Biochemist: The binder covers a patch of short helices and loops, part hydrophobic and part polar, on an AraC family transcriptional regulator from Aeromonas.

The target sequence is: MQGYILKNLSKKISIDELAAFVDLNPSYATTLFRKEVGLSPVEFIVSKRIEYVKFLLVTTNKPILDIAMDAGFGSSSRFYDAFTAAVNLTPVAYRKKHSKHHM

The starting design, an 85-residue minibinder, is: SRLERYQAIAADLTAQYQRVQARYAEVAEKRAKIARESPPGDPEAKRRREELAAQGKKLLAEMDKLMAQHSVTMDKVRAEIRKLQ

Structure prediction before any mutation:
């Protein structure tokens, strides 16, 4: 399941797809994932997307809209909620603080 | 051409998104500054932070709308590019 998530990170990922990948029902697949990984599939997806966003914010001049979409976020509200929860800064503030590319 | 028109619309949506995003960042910074500089339990600070949170929520909703419009427009850009191939 982790490999499927990492390969498809920029796309919409459903629990049904993950469960089908391992030939399990969705509820059992979620339980198994949490037992093995320590996070729910959704928590793991979001954490990996935020890591990718942080990388692009620091290393590129791409518009934040494009970065959020490239990372697979379907809405700005979900993106900002996830980013602020993980980083405790706005994406603009994070880029400004950490990017030598964006003095 | 239709491709050029859709590309121009996408660029305008990106510019609008960037303007709303800049306002959101300002609101978030003001809200954070009040939290850092205000005494605990200050009722004026609480009111001001709540007003800024409401402004931030409206700006996020506008960014959601612009992101959705940009996504639809980029689908059209990709469709037009396929016609040229």
């Amino acid at each position: 399941m982790q490999g499927y998530i990492l390969k498809n990170l920029s796309k919409k990922i459903s629990i049904d797809e993950l469960a089908a990948f391992v030939d399990l029902n969705p509820s059992y697949a979620t339980t198994l994932f949490r037992k093995e990984v320590g996070l729910s599939p959704v928590e793991f997806i979001v954490s990996k997307r935020i890591e990718y966003v942080k990388f692009l914010l620091v290393t590129t001049n791409k518009p934040i809209l494009d970065i959020a979409m490239d990372a697979g976020f379907g809405s700005s509200s979900r993106f900002y909620d996830a980013f602020t929860a993980a980083v405790n800064l706005t994406p603009v503030a994070y880029r400004k603080k950490h990017s030598k590319h964006h003095m | 051409s239709r491709l050029e028109r859709y590309q121009a619309i996408a660029a305008d949506l990106t510019a609008q998104y960037q303007r709303v995003q800049a306002r959101y960042a300002e609101v978030a910074e003001k809200r954070a500054k009040i939290a850092r500089e205000s005494p605990p339990g200050d009722p004026e600070a609480k009111r001001r932070r709540e007003e800024l949170a409401a402004q931030g929520k409206k700006l996020l909703a506008e960014m959601d709308k612009l992101m959705a419009q940009h996504s639809v427009t980029m689908d059209k850009v990709r469709a037009e590019i396929r016609k040229l191939q």

How do they meet?

Structural biologist: The structures are all modeled, so every effect on binding is a prediction, not a measurement. On binder helix 1, T14 touches target P63, while Y17 lies against target L65 and S76 and hydrogen-bonds to the serine. Q21 meets target I64 and V92 and hydrogen-bonds to target Y80. Y24 also touches that tyrosine, and A25 touches target V92.

On binder helix 2, L60 and M63 rest against target Y80, and D64 hydrogen-bonds to target S76 and S77. M67 sits among target L65, A68, M69, S75 and S76, and H70 leans on target L65.

Biochemist: Each trial mutates the parent, the best binder so far. What does the first, Y17K+L60W, do?

Structural biologist: It ranks far worse. Lysine replaces the ring lying against target L65 and S76, and tryptophan adds bulk beside target Y80. Either could hurt, but the variant has no reliable placement, so its contacts are unknown.

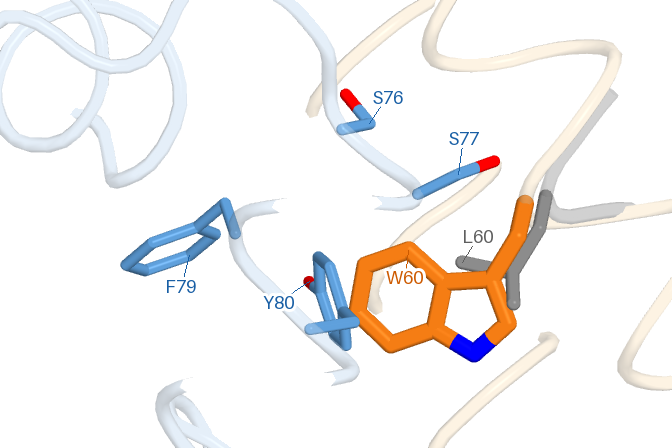
L60W overlaid on the parent's pose near target S76, S77, F79 and Y80, with the old side chain gray, the new one orange and target residues blue. Dashes in these pictures mark polar contacts in a single prediction; the text counts only contacts that most of the models share.

Biochemist: What about Q55E+M67R?

Structural biologist: That is predicted to bind much more weakly, and its position on the target is uncertain. Q55, on helix 2, has no lasting target contact, so I suspect M67R, which brings a charge to hydrophobic target L65, A68 and M69.

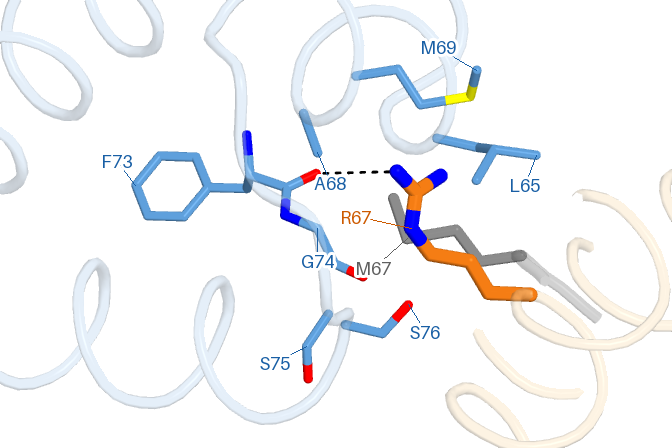
M67R among target L65, A68, M69 and F73 through S76.

Biochemist: And Y24H+L60P?

Structural biologist: It is expected to be a far weaker binder. Both original residues touch target Y80. Histidine offers less hydrophobic surface and proline may distort helix 2, though no dependable model distinguishes these explanations.

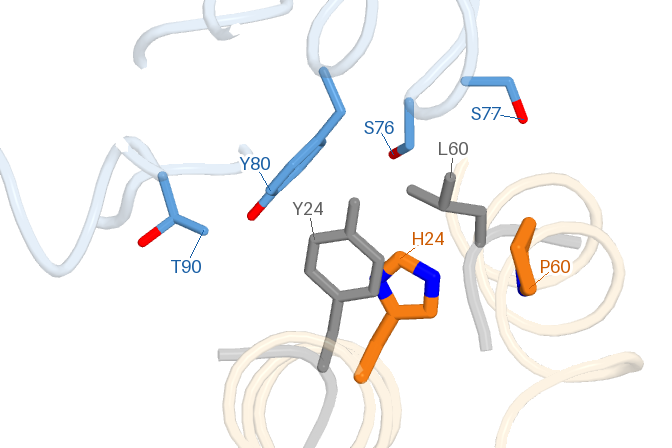
Y24H+L60P overlaid on the parent's pose near target S76, S77, Y80 and T90.

Biochemist: How does Y17W+S71H fare?

Structural biologist: It ranks worse. Tryptophan stays aromatic but lacks tyrosine's hydroxyl, probably costing the hydrogen bond to target S76. S71, on helix 2, only grazes target M69. Where either replacement sits is unclear.

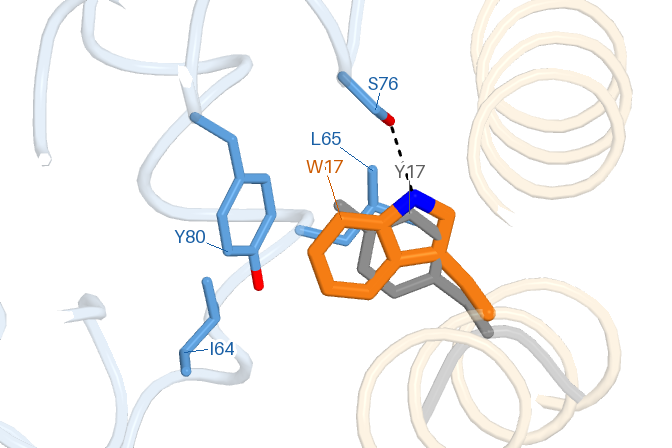
Y17W beside target I64, L65, S76 and Y80.

Biochemist: What happens with Y17S+D64N?

Structural biologist: The pair is computed to be strongly unfavorable, with no convincing bound arrangement. Serine gives up the ring against target L65. D64 hydrogen-bonds to the backbone of target S76 and S77 and to the latter's side chain, and neutral asparagine may be a poorer acceptor there.

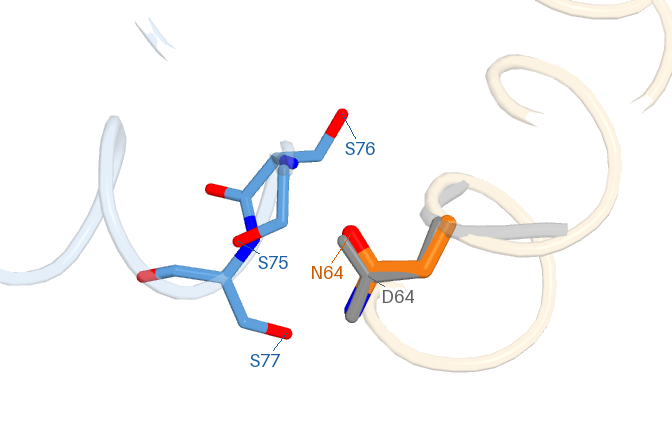
D64N overlaid on the parent's pose near target S75, S76 and S77.

Biochemist: And M67R+R82K?

Structural biologist: This is predicted to destabilize the complex greatly, leaving the new contacts unresolved. R82, late in helix 2, makes no consistent contact with the target. Suspicion again falls on trading methionine's fit around target L65 for a long, charged side chain, although neither trial isolates M67R.

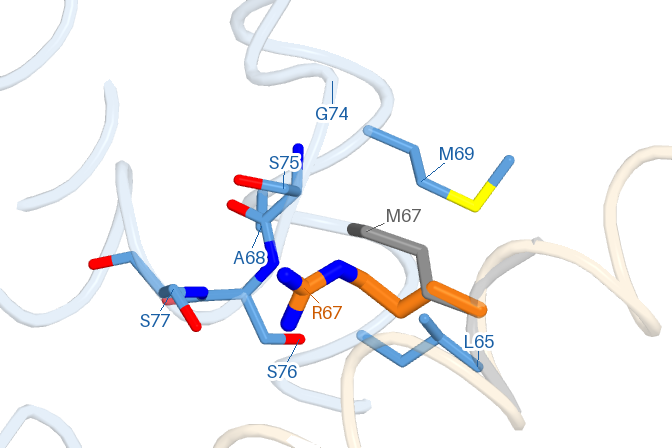
M67R overlaid on the parent's pose near target L65, A68, M69 and G74 through S77.

Biochemist: What does R23Q+H70Y do?

Structural biologist: It is predicted to bind much more tightly, and becomes the parent. Where H70 touches only target L65, Y70 also reaches target D66 and M69 and hydrogen-bonds to the aspartate. A longer ring with a hydroxyl tip plausibly suits this mixed surface. Position 23, on helix 1, has no persistent contact before or after, so H70Y is the likelier cause, though unproven. Elsewhere, Y24 gains contact with target T90, and Q21 loses its hydrogen bond to target Y80.

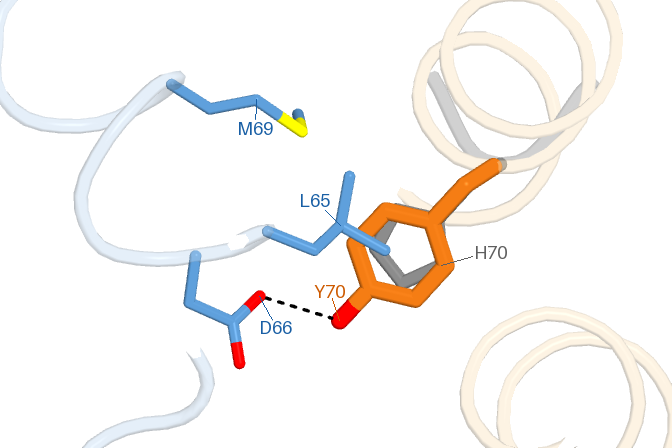
H70Y beside target L65, D66 and M69.

Biochemist: On that parent, what about Q7K+T14L?

Structural biologist: It ranks better, and both mutations carry forward. In the parent, T14 merely brushes target L65, whereas L14 rests against target P63 and L65, suggesting better hydrophobic coverage. Position 7, earlier in helix 1, engages the target steadily in neither design. Meanwhile, Q21 recovers its hydrogen bond to target Y80, Y17 settles against target S76, and M67 loses touch with target A68 and M69.

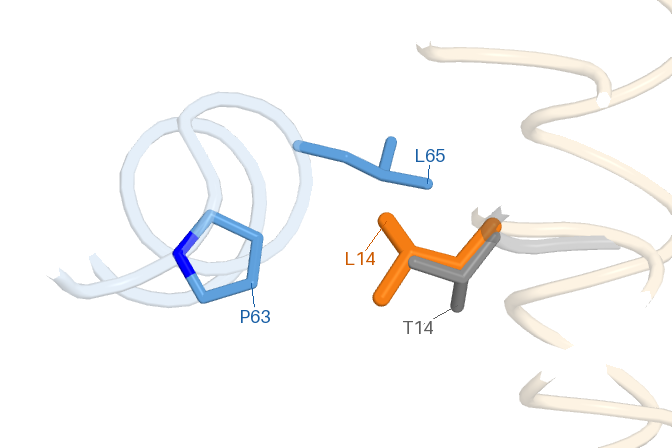
T14L beside target P63 and L65.

Biochemist: How does M67L+Y70H compare?

Structural biologist: It is expected to be a much weaker binder, and cannot be placed with confidence. Reverting position 70 removes the tyrosine that reaches target D66 and M69. Branched leucine may also fit poorly where methionine runs along target L65, G74, S75 and S76.

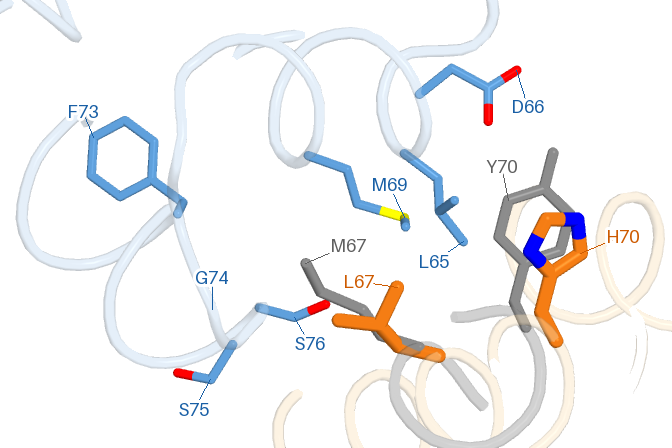
M67L+Y70H near target L65, D66, M69 and F73 through S76.

Biochemist: And Q21R+L60H?

Structural biologist: That ranks far worse. Arginine may be too large for glutamine's place among target I64, Y80 and V92, while histidine puts a polar ring where leucine meets target Y80. Without a trustworthy structure, both are inferences.

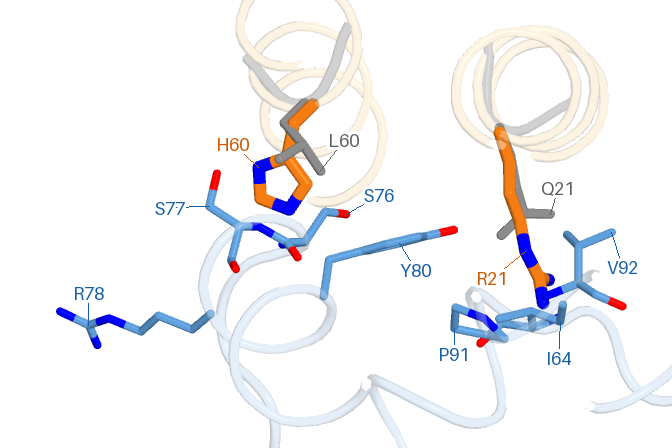
Q21R+L60H overlaid on the parent's pose near target residues including I64, Y80 and V92.

Biochemist: What comes of Y17I+S71F?

Structural biologist: The variant is predicted to bind far more weakly, in no well-defined orientation. Isoleucine cannot supply Y17's hydrogen bond to target S76, and phenylalanine might crowd target M69, which serine only skims.

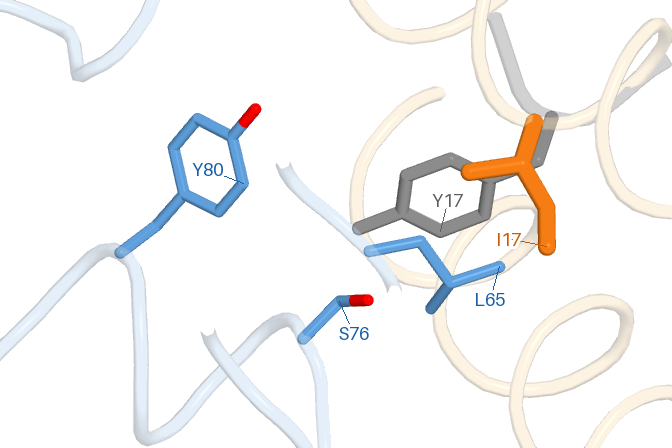
Y17I overlaid on the parent's pose near target L65, S76 and Y80.

Biochemist: What about L14M+Y24R?

Structural biologist: Together they are computed to be highly unfavorable. Methionine may match target P63 and L65 less well than leucine, and arginine removes the ring against target Y80 and T90. The model is too uncertain to divide the blame.

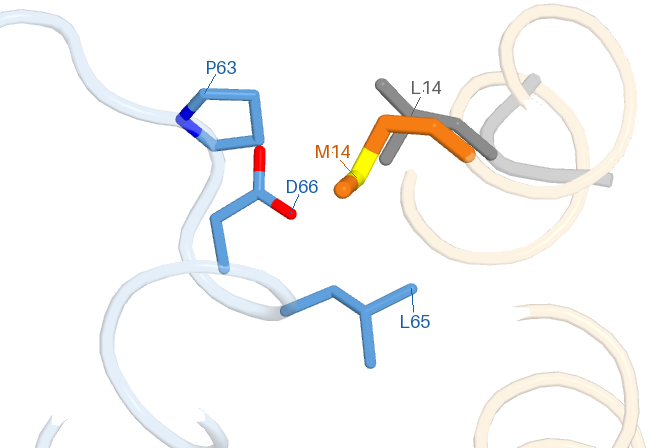
L14M overlaid on the parent's pose near target P63, L65 and D66.

Biochemist: And Q21E+D64E?

Structural biologist: It ranks about the same, so the parent stays. E21 keeps glutamine's contacts with target I64 and V92 and the hydrogen bond to target Y80. E64 still bonds to the backbone of target S76 and S77, but its side-chain partner switches from target S77 to S75. Y17 loses some packing against target S76. Both mutated sites seem to tolerate changes that preserve their hydrogen-bond acceptors.

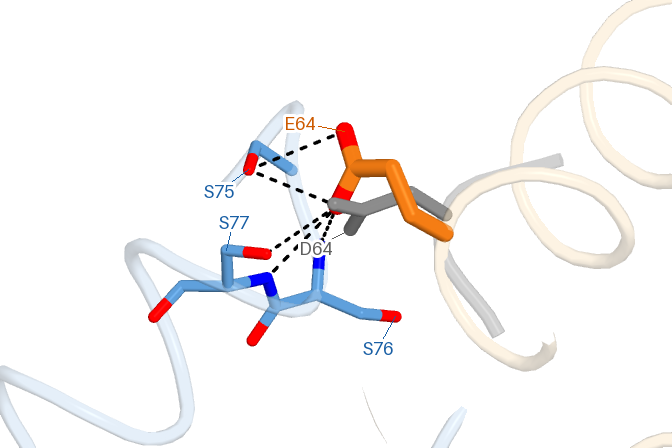
D64E beside target S75, S76 and S77.

Biochemist: How does L60A+Y70H do?

Structural biologist: It is predicted to destabilize the complex severely, and no clear binding mode emerges. Alanine probably falls short of target Y80, while histidine likely forfeits tyrosine's reach to target D66 and M69.

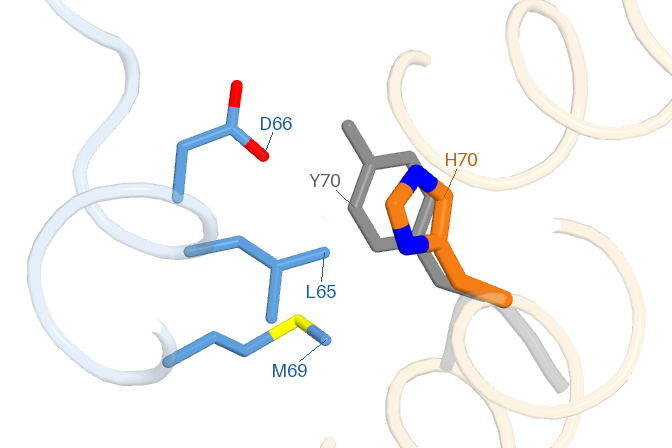
Y70H beside target L65, D66 and M69.

Biochemist: What happens with L14V+Y17I?

Structural biologist: A far weaker binder is expected, with uncertain geometry. Valine has less reach toward target P63 and L65, and isoleucine lacks the hydroxyl for target S76. Both are also beta-branched, which can be less favorable in a helix.

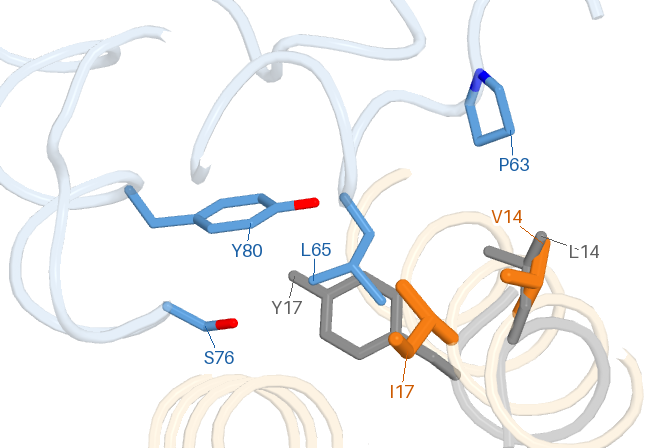
L14V+Y17I overlaid on the parent's pose near target P63, L65, S76 and Y80.

Biochemist: And M67Q+S71E?

Structural biologist: Predicted binding is about unchanged, and the parent is kept. Like methionine, Q67 touches target L65 and S75, but it adds hydrogen bonds to the backbone of target F73, G74 and S76 and to that last residue's side chain. E71 contacts target M69 more fully than serine does. The new bonds may just offset the cost of taking polar groups out of water.

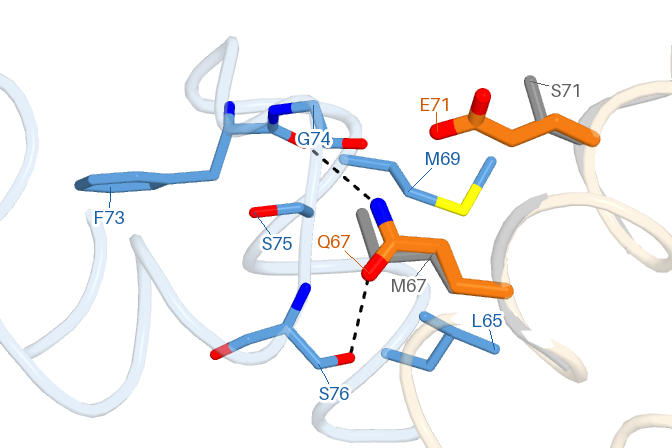
M67Q+S71E near target L65, M69 and F73 through S76.

Biochemist: Which design is best overall?

Structural biologist: The one carrying Q7K+T14L+R23Q+H70Y. It ranks far better than the start, and its interface is confidently predicted.

Its sequence is: SRLERYKAIAADLLAQYQRVQAQYAEVAEKRAKIARESPPGDPEAKRRREELAAQGKKLLAEMDKLMAQYSVTMDKVRAEIRKLQ

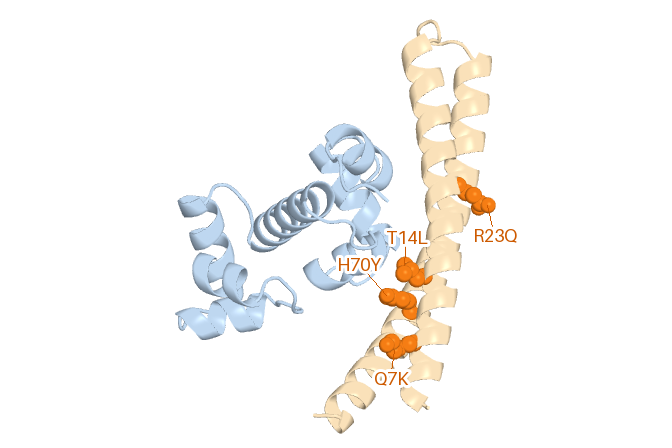
The final complex, with the target pale blue, the binder pale orange and side chains that differ from the start as orange spheres.

Biochemist: So what does this target want from a binder?

Structural biologist: Because the mutations come in pairs, single-position preferences are inferred. The predictions favor covering target L65 and its neighbors with leucine at binder position 14 and tyrosines at 17 and 70, whose hydroxyls can bond to target S76 and D66, respectively. Around target Y80, they favor keeping the binder's aromatic Y24 and hydrophobic L60. Binder M63 and A25 also make contact but are untested.

At the polar sites, they favor glutamine or glutamate at binder position 21 and an acidic side chain at 64, facing the target's serines. Position 67 accepts a flexible, neutral side chain, either methionine or, alongside E71, glutamine. The predictions argue against arginine at 21, 24 or 67, replacing Y17 or L60, and returning to histidine at 70.